Q: The target is a DUF4160 domain-containing protein from Cyanobacteriota: MVKVAAFSVAGLTLSFRSRDHPPPHFHVHKLGWWEIRVFIDATVAENKLSYAYKFPKSLPRNFRGLTSDEERLLLIRVLEYREILLAEWMQKVCPSEDVQ

The starting binder is a nanobody: QVQLVESGGGLVQAGGSLRLSCAASGRTDSLIAMGWFRQAQGKEREFVATILTFDGKTYYTNSVKGRFTISRDDATNTVYLQMNSLKPEDTAIYYCAAADEFYSNGYDLEGNYDYWGQGTQVTVSS

Folding the sequences together gives this model.
Amino acid sequence: MVKVAAFSVAGLTLSFRSRDHPPPHFHVHKLGWWEIRVFIDATVAENKLSYAYKFPKSLPRNFRGLTSDEERLLLIRVLEYREILLAEWMQKVCPSEDVQ
Amino acid sequence: QVQLVESGGGLVQAGGSLRLSCAASGRTDSLIAMGWFRQAQGKEREFVATILTFDGKTYYTNSVKGRFTISRDDATNTVYLQMNSLKPEDTAIYYCAAADEFYSNGYDLEGNYDYWGQGTQVTVSS
Repeated sequence: MVKVAAFSVAGLTLSFRSRDHPPPHFHVHKLGWWEIRVFIDATVAENKLSYAYKFPKSLPRNFRGLTSDEERLLLIRVLEYREILLAEWMQKVCPSEDVQ
Repeated sequence: QVQLVESGGGLVQAGGSLRLSCAASGRTDSLIAMGWFRQAQGKEREFVATILTFDGKTYYTNSVKGRFTISRDDATNTVYLQMNSLKPEDTAIYYCAAADEFYSNGYDLEGNYDYWGQGTQVTVSS
């Protein structure tokens, strides 16, 4: 796991996995409660946050996903830093062995 | 291993209402999304609606917005599709679908759903 350098968001952990599958994306963790993958190119193309939820094997009973404010903030940051994020992906992430 | 069983299909006059149910059983703790697709005779299967299991957020295809409502009962792992103001073009086989992952810009792609029911026929007469 490698920290995203382009920007930070209070209360969230942003990272690249050193081995991961395309398309270019980063992971956002909220203090062990949830993880999403944010897809950089799709977010820019849609002008709307493109992401996938990933959960532990069991969901906490009071779990809540991204708030509207978090979704909007992440969108704005991805649009602002898209080129830097893509460069970090290319530098920090190796393709998974099962990519093909 | 998740099994989905639909019910509630039938014949209804245009302007009428119908409620579909989909009961999920098996290893349902990993399901993130449950929803509905439909296939009219001679057409590709198309997205109707989906609901996220953990926060109840909903997504609809444009042609059903304001007429259809998806809901979920957490206690029974059952998803409902309330269909109001039905039109002849709503005639189709309705399939329940469920997924272990949710994609915010791919919720309408059938390839992103892992489990499928056998379908229930809805026929809307004029």

A: All structures and binding effects discussed here are predictions, not measurements.

Q: Numbering each chain sequentially, is the binder's I32V+Y103S variant predicted to bind the target more strongly?

A: Yes, it is predicted to bind more strongly, and it becomes the running best. In CDR1, the smaller V32 keeps contact with target F55 and trades target Y53 for L59. In CDR3, S103 still rests against target A52 but gives up the tyrosine's hydrogen bond to target R37 and its packing on F39. Binder F102 also gains contact with target F55. Smaller side chains may let the loops settle better, though neither edit can be credited alone.

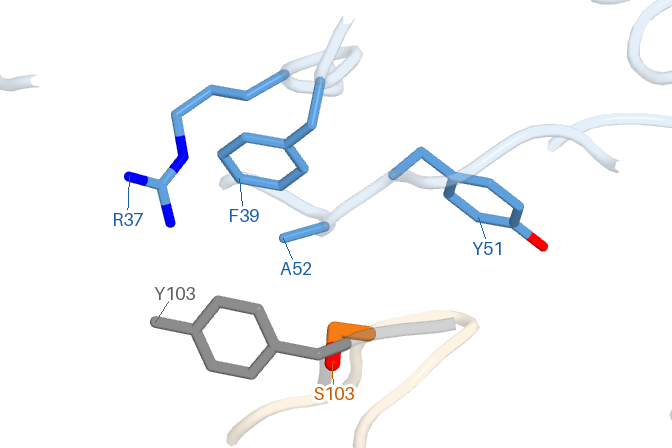
Binder edit Y103S, with the old side chain in gray, the new one in orange, and target R37, F39, Y51 and A52 in blue. Only one of the repeated predictions is pictured each time, with dashes for its possible hydrogen bonds; only those that persist from model to model count as bonds in the text.

Q: Following K57Y+E101T, how does the binder compare with the running best?

A: Its predicted binding is far worse, so neither edit stays. K57 in CDR2 forms a salt bridge with target E71, whereas the uncharged tyrosine finds no lasting contact. CDR3 position 101 only grazes target F55 as either glutamate or threonine. The lost charge pair is the likelier cause, but the edits come together.

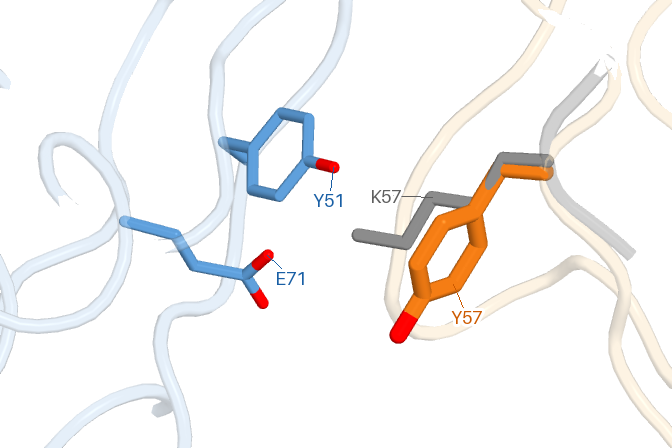
Binder edit K57Y with target Y51 and E71.

Q: What is the expected binding outcome of N105F?

A: Probably much diminished binding, and the edit is set aside. N105 in CDR3 hydrogen-bonds to target S50, which a phenylalanine side chain cannot do. The variant has no reliable placement on the target, so what the ring does in this design is unclear.

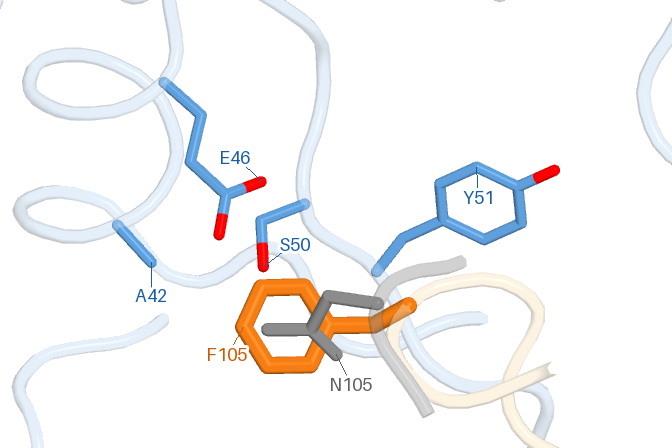
Binder edit N105F, overlaid on the earlier design's pose, with target A42, E46, S50 and Y51.

Q: True or false: with S103I, the binder is no longer predicted to bind as well as the running best.

A: True, it is predicted to bind far less well, so S103 stays. The serine sits against target A52, while the isoleucine variant cannot be placed with confidence. Size alone is a poor explanation, since the starting design accommodates tyrosine here. Isoleucine's branching close to the backbone may suit this stretch of CDR3 badly.

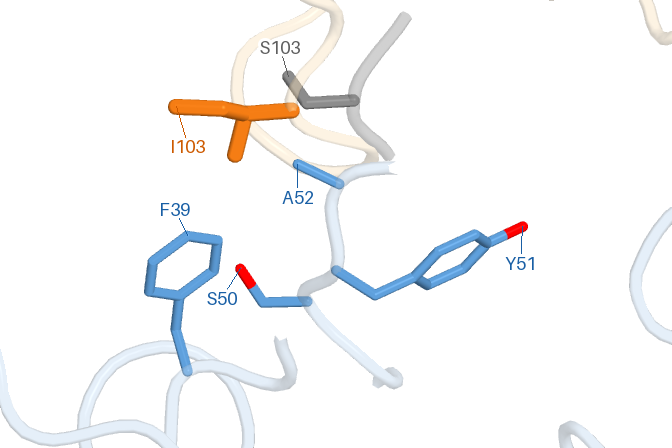
Binder edit S103I with target F39, S50, Y51 and A52.

Q: What does F102E do to binding?

A: It sharply weakens predicted binding and is dropped. F102 in CDR3 lies against target Y51, Y53 and F55, and its backbone hydrogen-bonds to that of Y53. With glutamate, no dependable complex emerges. A charged group that favors water is presumably a poor substitute for a ring among these aromatic side chains.

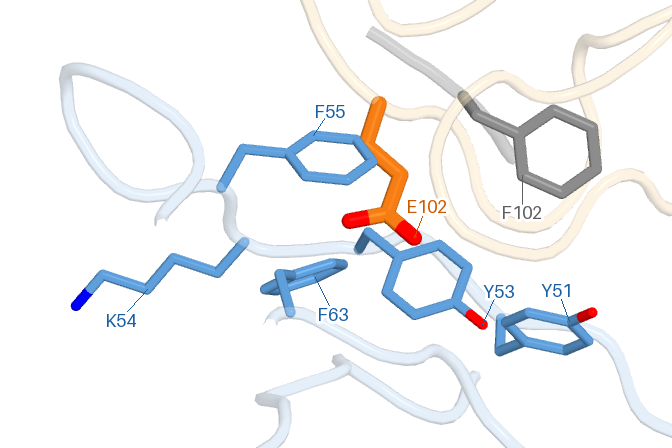
Binder edit F102E, overlaid on the earlier design's pose, with target Y51, Y53, F55 and F63.

Q: Is the F54V variant predicted to bind the target more strongly?

A: No, it is predicted to bind much more weakly, and the binder keeps F54. This CDR2 ring touches target Y53, F55, L59, F63 and G65, a broad and mostly hydrophobic patch. Valine is also hydrophobic but probably too small to span it, and the variant's position on the target is uncertain.

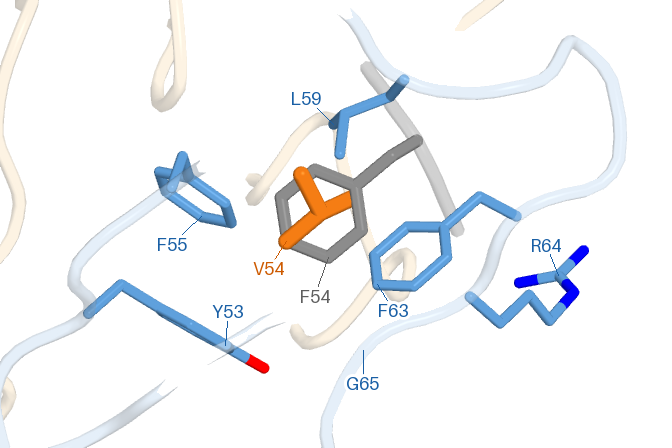
Binder edit F54V with target Y53, F55, L59, F63, R64 and G65.

Q: Following V32I+N105R, how does binding compare with the running best?

A: It is computed to be far worse, and both edits are discarded. Before them, V32 contacts target F55 and L59, and N105 hydrogen-bonds to target S50. Afterward, there is no trustworthy arrangement to inspect. Since I32 is compatible with the starting interface, the long, charged arginine is the more natural suspect, though this design does not isolate it.

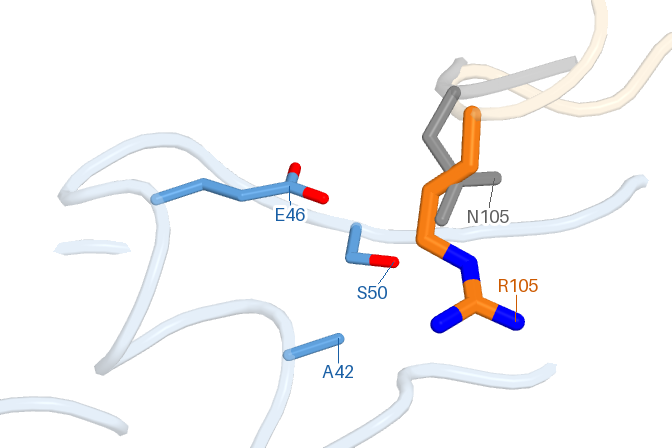
Binder edit N105R with target A42, E46 and S50.

Q: What is the expected binding outcome of D29Y?

A: Probably about the same binding, so the running best keeps D29. Either side chain at this CDR1 position only brushes target S58 and L59. Binder V32 loses its contact with target L59, with no evident net cost. Position 29 seems too peripheral here for an added ring to help.

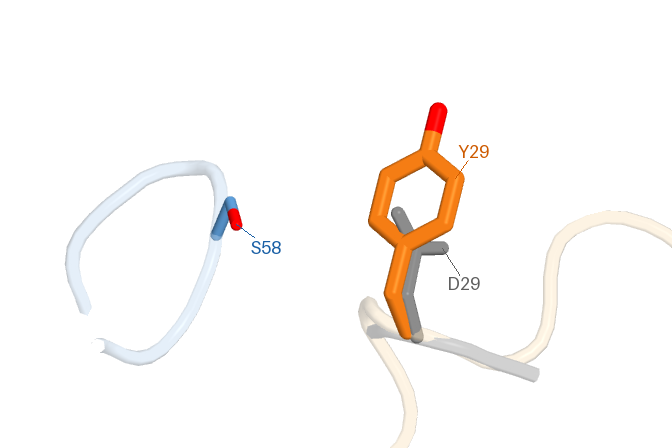
Binder edit D29Y with target S58.

Q: True or false: with F54L, predicted binding falls below that of the running best.

A: True, it is predicted to fall far below, and F54 stays. The leucine variant has no convincing fit to replace the ring's contacts with target Y53, F55, L59, F63 and G65. Taken with the valine result, this suggests that the patch needs the reach and flat face of an aromatic ring as well as hydrophobicity.

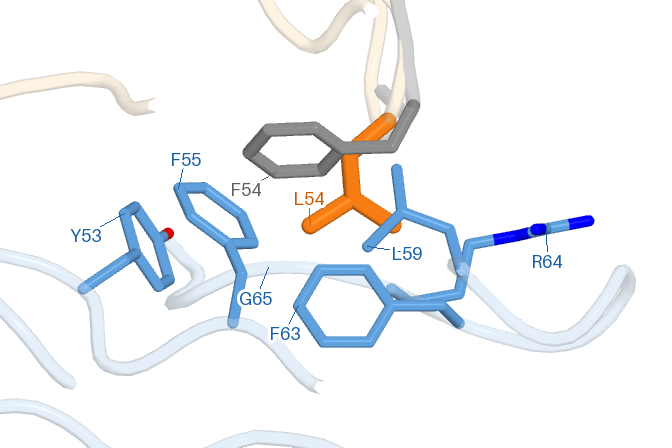
Binder edit F54L, overlaid on the earlier design's pose, with target Y53, F55, L59 and F63.

Q: What does D100E do to binding?

A: It strengthens predicted binding, giving a new running best that carries I32V+D100E+Y103S. This CDR3 residue keeps its negative charge and grows by a methylene group, but only skims target F55 before and after. The contacts do not explain the gain, though an effect on the loop's shape is possible.

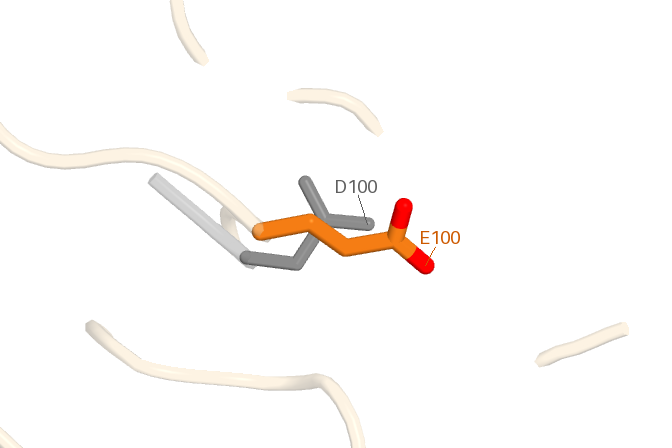
Binder edit D100E, with no target residue close enough to be drawn.

Q: Is the E101D+S104M variant predicted to bind more strongly?

A: No, it is predicted to bind much more weakly, and neither edit is kept. E101 hardly meets target F55, but S104 in CDR3 is closely engaged. Its hydroxyl hydrogen-bonds to the backbone of target L49 and Y51, and it also packs against Y51 and pairs with it backbone to backbone. The variant cannot be positioned reliably. Methionine's lack of a hydroxyl is a plausible cause, although E101D may contribute.

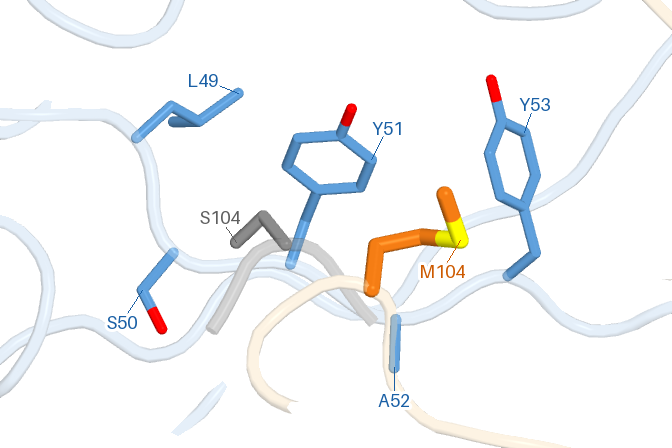
Binder edit S104M, overlaid on the earlier design's pose, with target L49, S50, Y51, A52 and Y53.

Q: Following V32M, how does the binder compare with the running best?

A: Its modelled binding is far worse, so V32 remains. Methionine keeps the contact with target L59 but exchanges target F55 for Y53. Binder F54 and F102 lose their packing against target F55 too. The long, flexible side chain appears to disturb a cluster in which all three binder loops meet the same target ring.

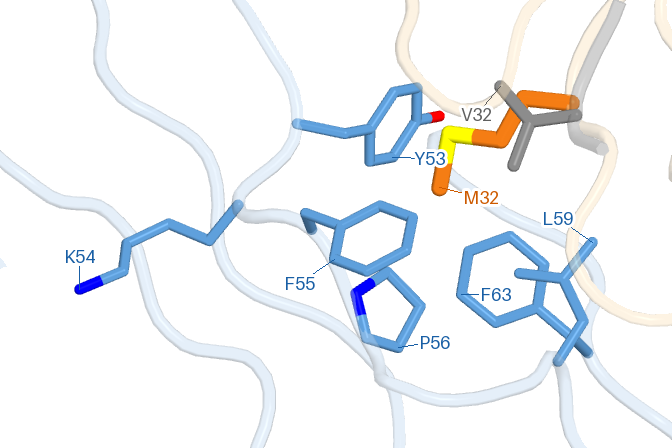
Binder edit V32M with target Y53, F55, L59 and F63.

Q: What is the expected binding outcome of S104F?

A: Probably greatly diminished binding, so S104 is retained. Phenylalanine cannot make serine's side-chain hydrogen bonds to the backbone of target L49 and Y51, and the variant yields no credible bound arrangement. This time position 104 changes alone, which supports the idea that a small polar residue is needed so close to the target's strand.

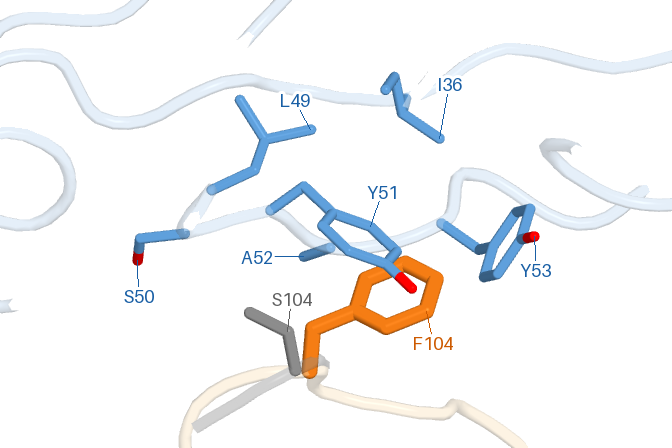
Binder edit S104F, overlaid on the earlier design's pose, with target I36, L49, S50 and Y51.

Q: True or false: with N105F made on the present running best, the binder is expected to bind less well.

A: False; it is expected to bind better, and this becomes the running best. N105's hydrogen bonds to target E46 and S50 give way to ring packing against target F39, Y51 and A52, a surface suited to a hydrophobic side chain. Binder D29 also gains a backbone-to-backbone hydrogen bond with target L59. The earlier N105F design, which fares so badly, differs only in lacking D100E. The ring's value therefore seems to depend on position 100, though the contacts do not show why.

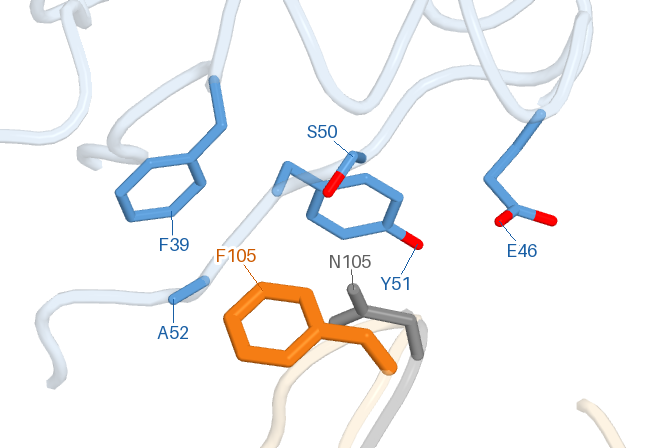
Binder edit N105F with target F39, E46, S50, Y51 and A52.

Q: What does V32H+D55N do to binding?

A: It strengthens computed binding, and both edits join the running best. H32 touches target F55 and L59, as valine does. In CDR2, binder D55 has no stable contact, whereas N55 rests against target R64 and hydrogen-bonds to its backbone. Binder F54 adds packing and a backbone hydrogen bond to that same arginine, while binder D29 loses hydrogen bonds to target S58 and L59. The new hold on target R64 may explain the gain, but the effects of the two edits cannot be separated.

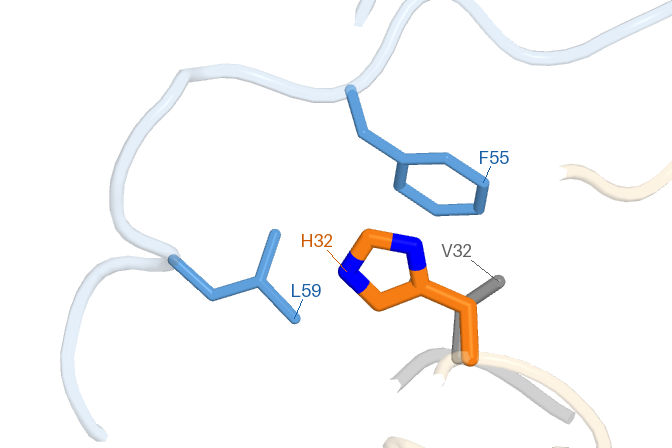
Binder edit V32H with target F55 and L59.

Q: Is the F102L+F105W variant predicted to bind more strongly?

A: No, it is predicted to bind far more weakly, and both phenylalanines stay. F102 contacts target Y51, Y53 and F55, and F105 contacts target F39, Y51 and A52, but the variant has no well-defined placement. Leucine may underfill the first site, tryptophan may crowd the second, or both.

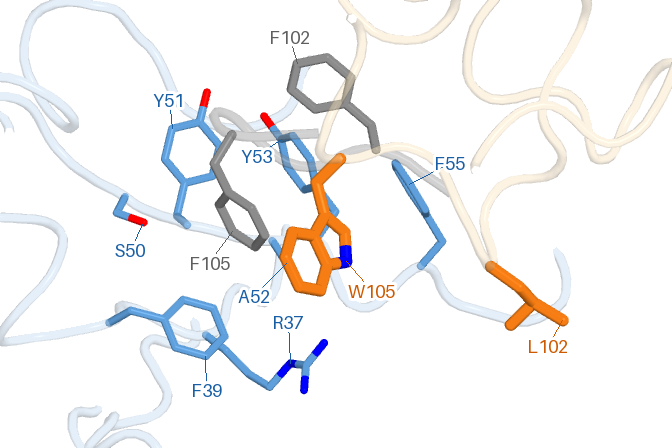
Binder edits F102L+F105W, overlaid on the earlier design's pose, with target F39, Y51, A52, Y53 and F55.

Q: Which design is best overall?

A: The one carrying I32H+D55N+D100E+Y103S+N105F, whose predicted binding is far better than the starting design's and whose interface is modelled with confidence.

Its sequence is: QVQLVESGGGLVQAGGSLRLSCAASGRTDSLHAMGWFRQAQGKEREFVATILTFNGKTYYTNSVKGRFTISRDDATNTVYLQMNSLKPEDTAIYYCAAAEEFSSFGYDLEGNYDYWGQGTQVTVSS

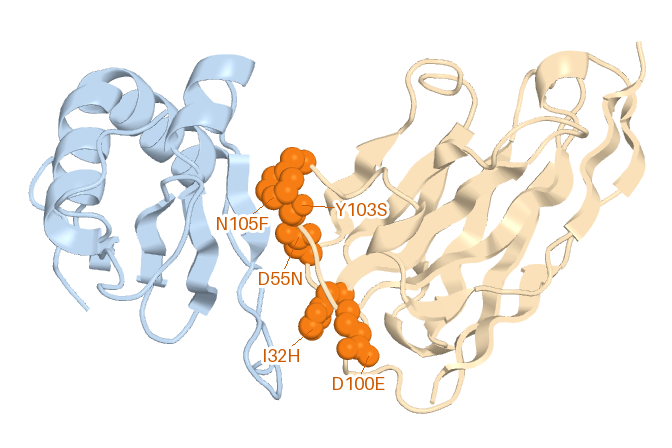
The whole final complex, with the target in pale blue, the binder in pale orange and side chains that differ from the start as orange spheres.

Q: What does this target want from a binder?

A: The predictions favor aromatic packing supported by hydrogen bonds to the target's backbone. Binder F54 and F102 cover the patch around target Y53 and F55. Binder F105 extends the packing to target F39, though it helps only in the design that has E100. Binder position 32 does well with valine or, alongside N55, histidine, both of which touch target F55 and L59.

Among the polar positions, the predictions favor a small hydroxyl-bearing S104 against the backbone of target L49 and Y51. They also support, through paired edits, a positive K57 opposite target E71, a neutral N55 beside target R64 and a compact S103 against target A52.

In the binder, they argue against aliphatic replacements for F54, a negative charge at 102, isoleucine at 103, bulky residues at 104 and methionine at 32, which loosens the modelled packing around target F55.